The binder covers a largely helical surface of a Bacillota chorismate mutase, where nonpolar side chains lie among many charged ones. It is a 92-residue minibinder with three helices.

Target sequence: MNRLNNLRSEVDSIDEELNKLFIKRLGLVEEIYKEKELNKMDILDKNREDMIFKKLKNETPYEYFEYSKDLFENILRISKNYQLEIKR

Starting binder: SIQDLKTEGQALQDQMRTLLKELRAAKANGDSAATIAAIEKQIDKLWDQLDKVLDKLIAAVEKEAAESSGGSSGLAGISDENLEIINDLNLN

Modelled complex:
């Protein structure tokens, strides 16, 4: 059906955007890690993940929050695994 | 001690690297979803343990700095060596 194909194309476009943003995010986290060496306060800061989830809770419509939280838990875990692997 | 915490944190990172290699091999071999999930759970548990080590390390480094400077310097009294130890383990 033409509508179904159009909706699938829209999802494909969104998936492409999500992937690009995720890869960009990995690169920025790597840059942030390098930049932290220049500032003692940033090296000691462990609370970045807590701040991410506080912002997420505040910005996400109530009915979507648990789904968005699950997504970001995975994004953060994958990001940390990636950083650990490229560091050595 | 700070050195003990450094050693513990490094050992946790080494264990995670080994498990990440195993995870990639399991995915490449087409291992079951249950096998892959079990490896992922082990890695997640090690991240939780490293987080606790990092909490203790930051507290120990701050305490040492405060004692060395008569209790007034706070973050400014932390040595470059101790900052490097923390930076090595803090990937957040």
């Amino acid at each position: 059906m033409n509508r179904l194909n159009n909706l699938r194309s829209e999802v494909d476009s969104i998936d492409e955007e999500l992937n690009k943003l995720f890869i960009k995010r990995l690169g920025l986290v790597e840059e942030i890690y390098k930049e932290k060496e220049l500032n003692k306060m940033d090296i000691l800061d462990k609370n970045r993940e807590d701040m991410i989830f506080k912002k997420l809770k505040n910005e996400t419509p109530y009915e979507y929050f648990e789904y968005s939280k699950d997504l970001f838990e995975n994004i953060l875990r994958i990001s940390k695994n990636y950083q650990l692997e490229i560091k050595r | 001690s700070i050195q003990d915490l450094k050693t513990e944190g490094q050992a946790l990172q080494d264990q995670m690297r080994t498990l990440l290699k195993e995870l990639r091999a399991a995915k490449a071999n087409g291992d079951s979803a249950a096998t892959i999930a079990a490896i992922e759970k082990q890695i997640d548990k090690l991240w939780d343990q490293l987080d606790k080590v990092l909490d203790k390390l930051i507290a120990a480094v701050e305490k040492e700095a405060a004692e060395s400077s008569g209790g007034s310097s706070g973050l400014a009294g932390i040595s470059d060596e101790n900052l490097e130890i923390i930076n090595d383990l803090n990937l957040n």

All structures, and all verdicts on whether binding rises, falls or holds, come from computation rather than measurement. Each round mutates the template, meaning the best design so far, and is compared with it. Target residues are marked as such; all others belong to the binder.

## Round 1

Q: What do K6Y, A28Q, W47M and I58V do? W47, in helix 2, packs against target K80 and L84 and hydrogen-bonds to target N81. I58 touches target L44 and K46, while K6 and A28 have no lasting contact.

A: The variant ranks about level, and the template stays. M47 keeps only target K80, and V58 grazes its partners. New contacts elsewhere, including L20 with target L84, may compensate.

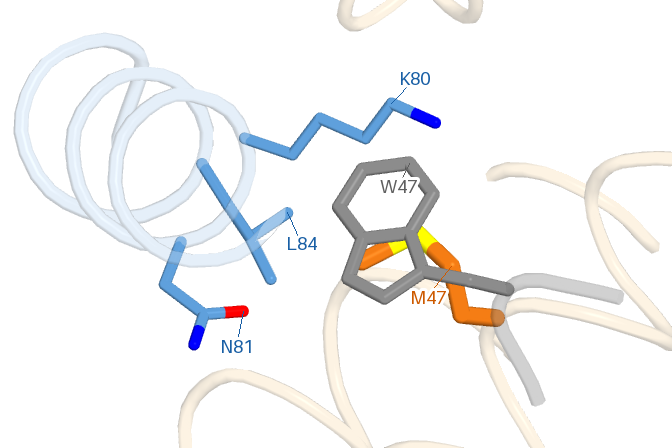
W47M beside target K80, N81 and L84, with the old side chain gray, the new one orange and the target blue. Only one of the repeated predictions is pictured each time, with dashes for its possible hydrogen bonds; only those that persist from model to model count as bonds in the text.

## Round 2

Q: How do L20A, I43A, E62L and N90E fare? L20, in helix 1, rests on target N81 and E85. N90, in the tail, hydrogen-bonds with target K36, I43 and D45. Binder I43 and E62 are peripheral.

A: They rank far lower, with no reliable binding pose. Shrinking L20 could remove packing, and glutamate cannot donate side-chain hydrogen bonds as asparagine does.

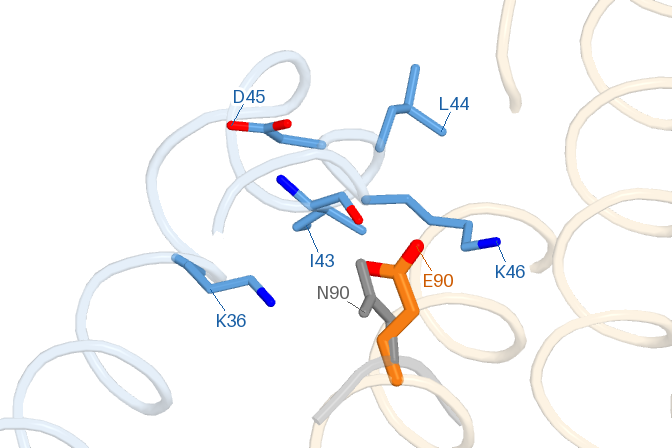
N90E overlaid on the template's pose, near target K36, I43, D45 and K46.

## Round 3

Q: What about I43H, E62D, D88L and L89Y? D88, in helix 3, forms a salt bridge with target K87. The other three only brush the target.

A: The design underperforms badly in silico, and its placement is uncertain. Leucine cannot form the salt bridge, but no single mutation can be blamed.

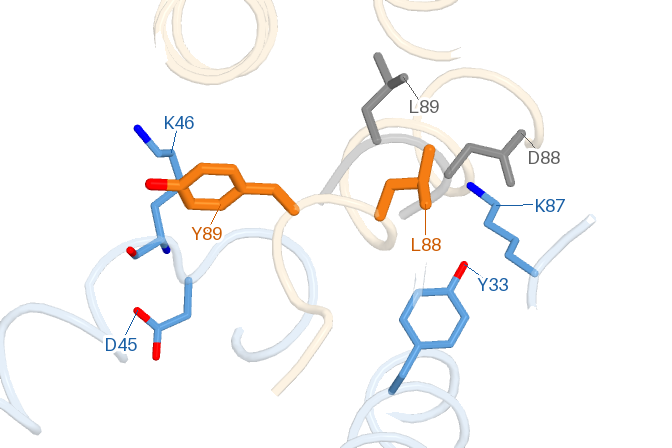
D88L and L89Y overlaid on the template's pose, near target Y33, D45, K46 and K87.

## Round 4

Q: What follows from L20F, E62F and L89H? L20 lies against target N81 and E85, while E62 and L89 skim target L44 and K87, respectively.

A: The ranking drops sharply. F20 adds target L84 to its contacts, but F62 and H89 make no stable contact, and N87 loses its hydrogen bond to target E37. These modest shifts do not explain so large a fall.

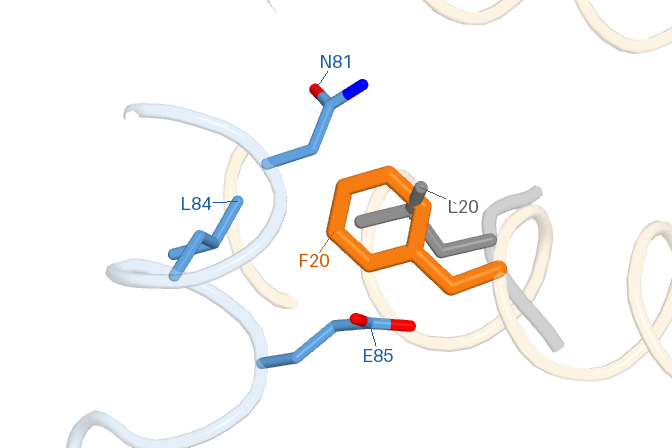
L20F beside target N81, L84 and E85.

## Round 5

Q: Where do W47F, A65M, L89I and N90L lead? W47 bonds to target N81, and N90 to the backbone of target I43 and D45. L89 is peripheral, and A65 has no regular partner.

A: This variant ranks far lower and has no dependable pose. Neither phenylalanine nor leucine offers a side-chain hydrogen bond. Since M47 is tolerated without one, position 90 may matter more.

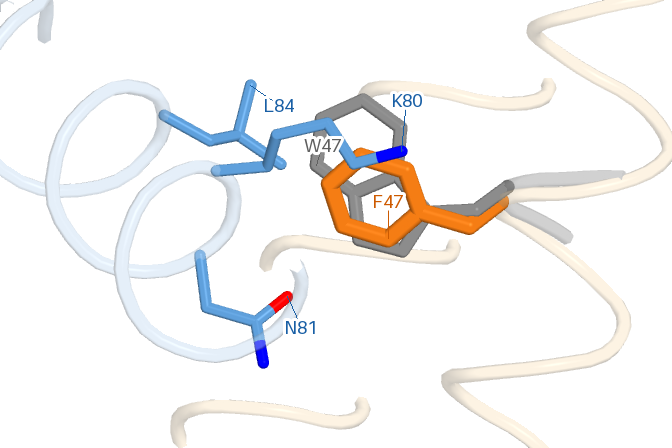
W47F overlaid on the template's pose, near target K80, N81 and L84.

## Round 6

Q: What comes of R17E, L20V, D80E and L83I? R17 packs against target L84 and R88, bonds to the former's backbone and sits near the like-charged target K87. L20 touches target N81 and E85, L83 touches target K40 and I43, and D80 grazes target K40.

A: Together they underperform heavily in silico. E17 gains a salt bridge to target R88 but leaves target L84, while V20 and I83 keep their partners. The charge pair may not repay the lost packing and weakened hydrogen bonding at N87 and N90.

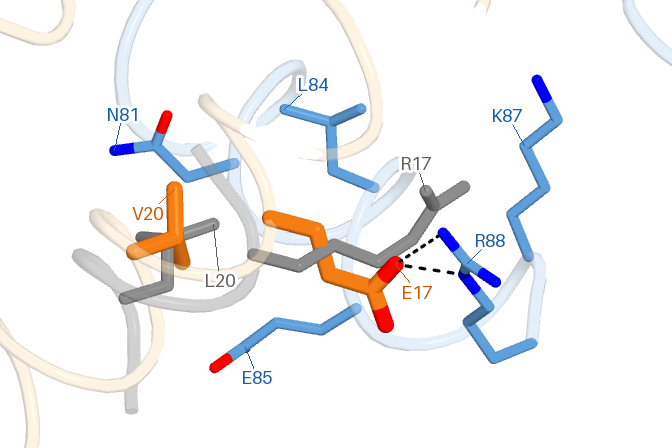
R17E and L20V beside target N81, L84, E85, K87 and R88.

## Round 7

Q: How do R17H, D44E and L83D compare? R17 contacts target L84 and R88, D44 pairs with target R77, and L83 lies against target K40 and I43.

A: They rank much lower, without a trustworthy pose. One plausible cost is placing aspartate's charge against the nonpolar target I43.

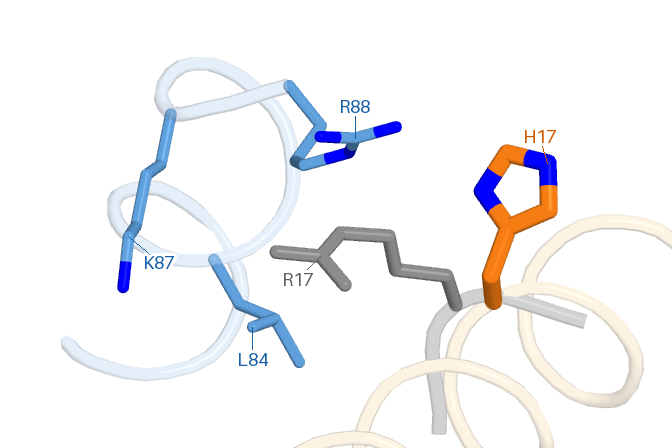
R17H overlaid on the template's pose, near target L84, K87 and R88.

## Round 8

Q: What happens with D80P, D88L and N92F? D80 brushes target K40, D88 pairs with target K87, and the backbone of N92 bonds to target K36.

A: The ranking is essentially unchanged, so the template is kept. L88 retains a backbone bond to target K87, and F92 reaches target R48, E49, I52 and L76. That packing may offset the missing salt bridge, which appears dispensable here.

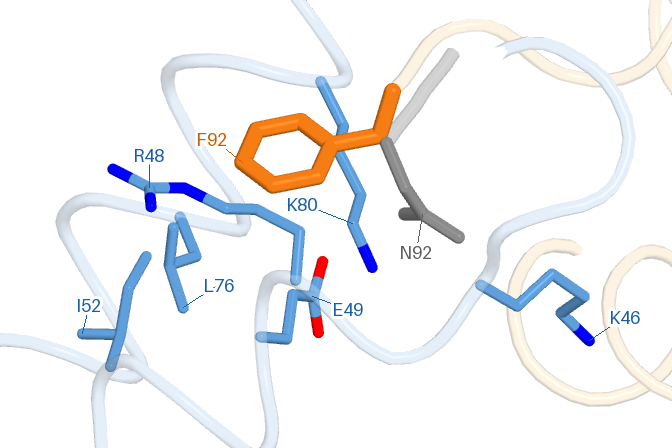
N92F beside target R48, E49, I52 and L76.

## Round 9

Q: What do R17M, L20R, I43V and L54M bring? R17 touches target L84 and R88, L20 target N81 and E85, and L54 target K46. Binder I43 skims target N81.

A: The variant underperforms in silico. M17 packs against target L84, E85 and R88, R20 pairs with target E85, and M54 keeps its partner. However, W47 leaves target L84 and D51 loses its salt bridge to target K46, which may outweigh the gains.

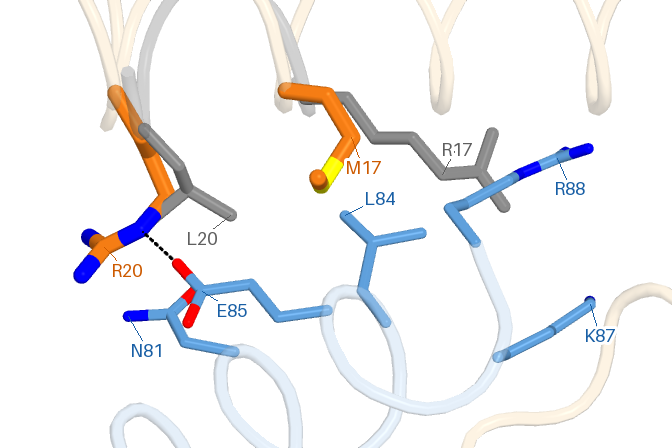
R17M and L20R beside target N81, L84, E85, K87 and R88.

## Round 10

Q: How do A28E, N87F, L89F and L91F fare? N87 packs against target Y33 and I43 and hydrogen-bonds to target E37. L91 touches target Y33, Q83 and L84. L89 is peripheral, and A28 has no regular partner.

A: The design outperforms the template in silico and replaces it, carrying all four mutations forward. F87 covers target Y33, K36, E37 and I43, and F91 meets target Y33, K80, Q83 and K87. E28 and F89 make no lasting contact. The likely benefit is broad rings resting on the tyrosine and the carbon stems of the lysines, though neither ring is tested alone.

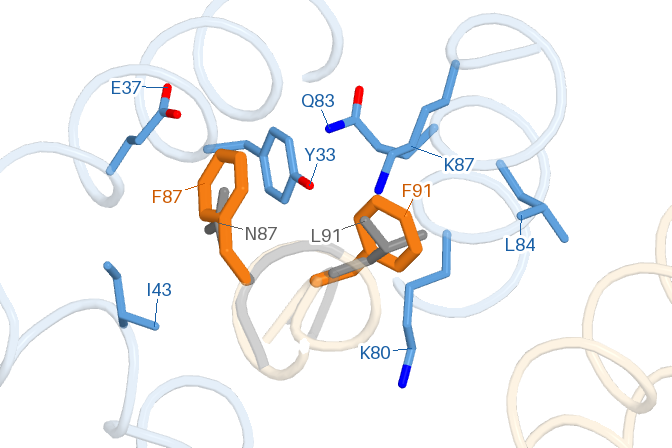
N87F and L91F beside target Y33, E37, I43, K80, Q83, L84 and K87.

## Round 11

Q: What about D44E, D51Q, D55W and E84D? D44 forms a salt bridge with target R77, and D51 and D55 both pair with target K46. E84 sits near the like-charged target E37.

A: They rank far lower, and the pose is unresolved. Removing both acidic partners of target K46 is a plausible cause.

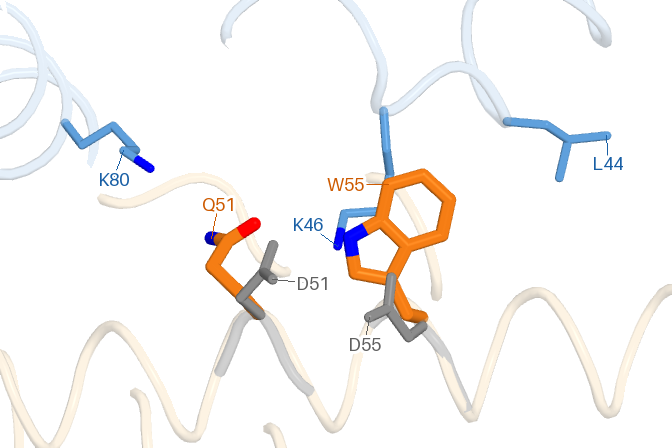
D55W and D51Q overlaid on the template's pose, near target L44, K46 and K80.

## Round 12

Q: Where do D44S, W47N, I58V and I86W lead? D44 and W47 both contact target R77, and W47 also meets target K80, N81 and L84. I58 touches target L44 and K46, and I86 target I43 and L44.

A: The result underperforms severely in silico, with no credible pose. Serine gives up a charge pair, asparagine offers little packing surface, and tryptophan may crowd position 86.

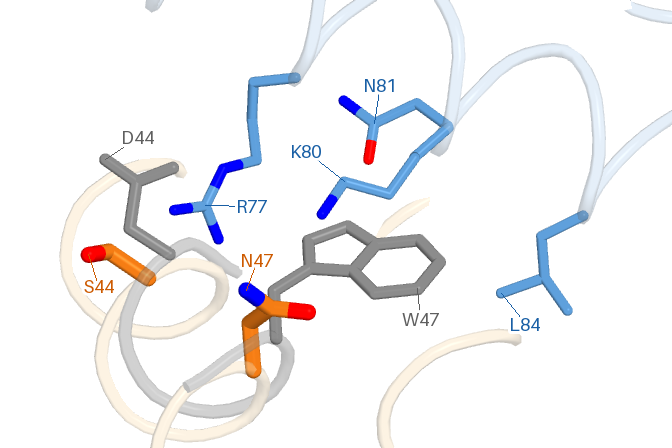
W47N and D44S overlaid on the template's pose, near target R77, K80, N81 and L84.

## Round 13

Q: What follows from M16I, W47V, L75G and F91L? M16 and W47 share target L84, L75 rests on target M41, and F91 spans target Y33, K80, Q83 and K87.

A: The ranking falls steeply, and no firm pose emerges. Three side chains shrink, probably costing packing. The starting design docks with L91, so that reversion is unlikely to be the whole explanation.

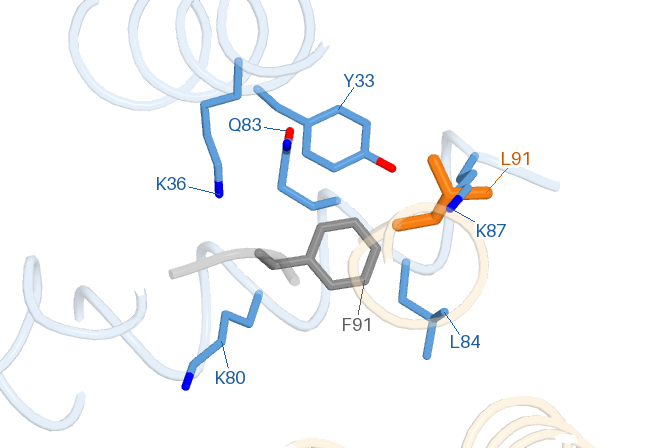
F91L overlaid on the template's pose, near target Y33, K80, Q83 and K87.

## Round 14

Q: What do L54F, F87N and N90R do? L54 touches target K46, F87 covers target Y33, K36, E37 and I43, and N90 bonds with target K36, I43 and D45.

A: This design ranks lower. F54 keeps its partner, but N87 only grazes the target. R90 packs against target I43 and bonds to target K87, giving up asparagine's hydrogen bonds. D51 also loses target K46. A looser hold on this patch is the likely cost.

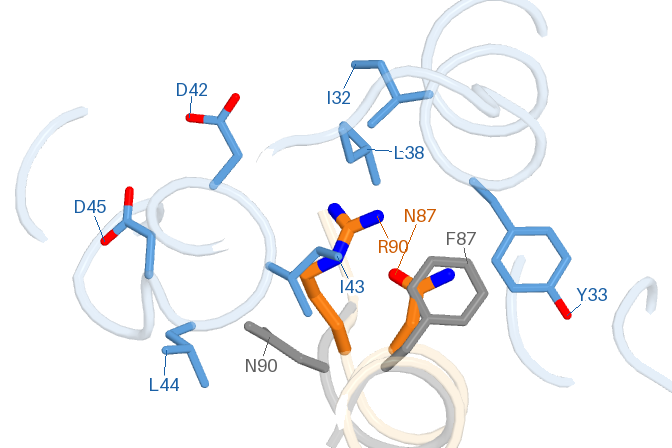
N90R and F87N beside target Y33, L38, I43, L44 and D45.

## Round 15

Q: How do D44P, F87Y, D88V and F91E compare? D44 and D88 pair with target R77 and K87, respectively, while F87 and F91 both lie against target Y33.

A: They underperform by a wide margin in silico, leaving the pose uncertain. Proline may disrupt helix 2, and glutamate puts a charge where a ring packs. Tyrosine's own effect cannot be separated out.

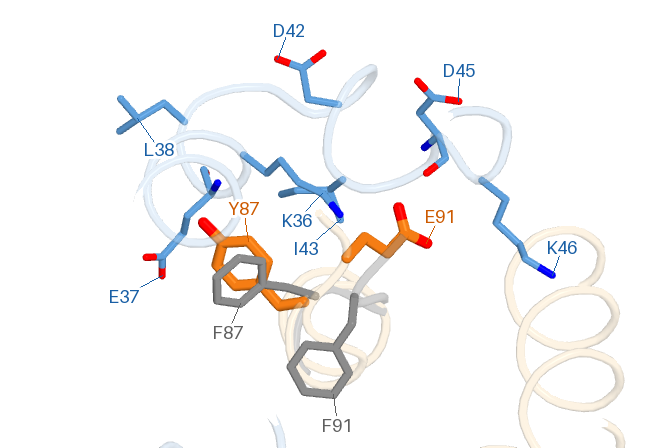
F87Y and F91E overlaid on the template's pose, near target K36, E37, I43 and K46.

## Round 16

Q: What comes of Q10D, Q13H and R17L, all in helix 1? Q13 and R17 pack against target L84, while Q10 has no regular partner.

A: The variant ranks higher and becomes the template, with all three mutations. H13 packs against target L84 and R88 and hydrogen-bonds to the latter, which D10 just reaches. L17 touches target L84, E85 and R88. Removing a positive charge near target K87 and R88 while adding packing may help. That alone is no guarantee, since M17 makes similar contacts in the lower-ranked round 9.

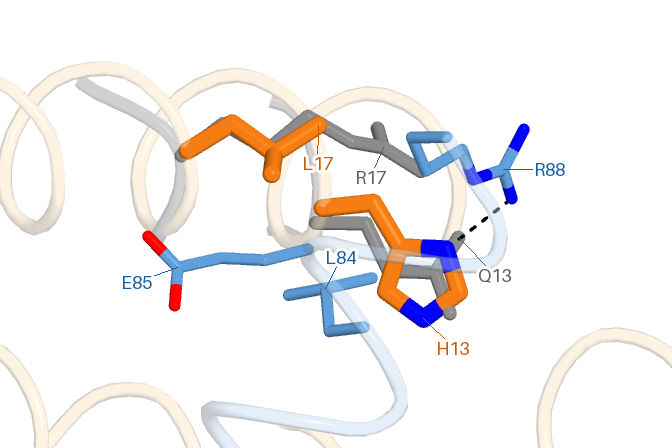
R17L and Q13H beside target L84, E85 and R88.

## Round 17

Q: What happens with L54F, I78L and F91M? L54 touches target K46, I78 skims target K40 and L44, and F91 contacts target Y33, K80, Q83, L84 and K87.

A: The design ranks far lower and lacks a reliable pose. Flexible methionine may replace the flat ring poorly, although the other mutations could contribute.

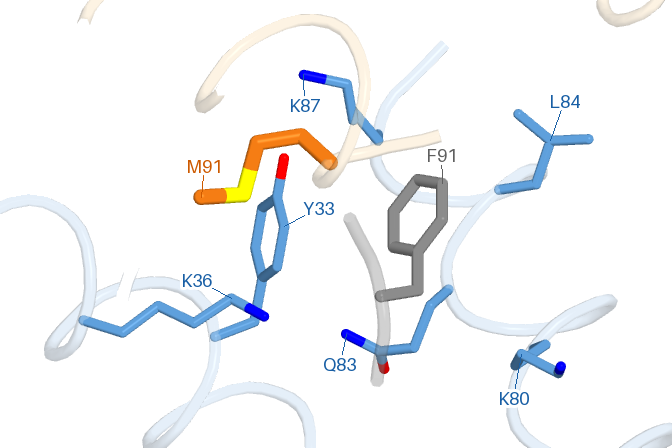
F91M overlaid on the template's pose, near target Y33, K80, Q83, L84 and K87.

## The overall best

The round 16 design ranks far higher than the start and has a confidently predicted interface. It carries Q10D, Q13H, R17L, A28E, N87F, L89F and L91F.

Final binder: SIQDLKTEGDALHDQMLTLLKELRAAKENGDSAATIAAIEKQIDKLWDQLDKVLDKLIAAVEKEAAESSGGSSGLAGISDENLEIIFDFNFN

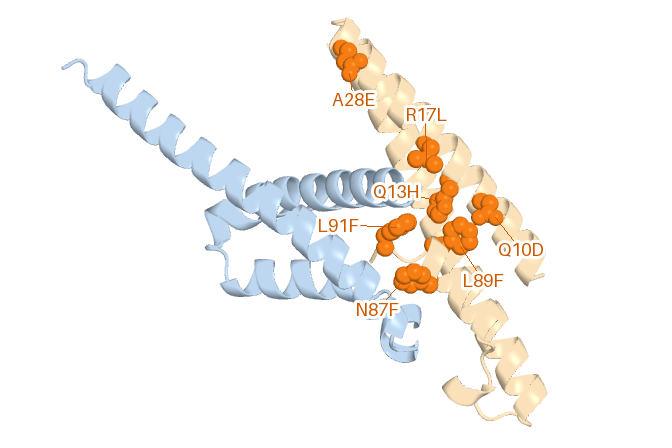
The final complex, with the target pale blue, the binder pale orange and side chains that differ from the start as orange spheres.

## What this target wants

The predictions favor nonpolar packing framed by charge pairs, though every round combines mutations and individual roles remain inferences. F87 and F91 provide aromatic cover around target Y33, with L83 and I86 against target I43 and L44. H13, M16, L17 and W47 surround target L84, and L20 rests beside them on target N81 and E85.

Acidic side chains suit helix 2, where D44 and D48 pair with target R77, and D51 and D55 with target K46. R24 pairs with target E85, and N90 supplies hydrogen bonds to the backbone of target I43 and D45.

The predictions argue against replacing L20, D44 or N90, since every variant that does so ranks lower. They also disfavor a small residue at 47, charges at 83 or 91, and loss of the rings at 87 and 91.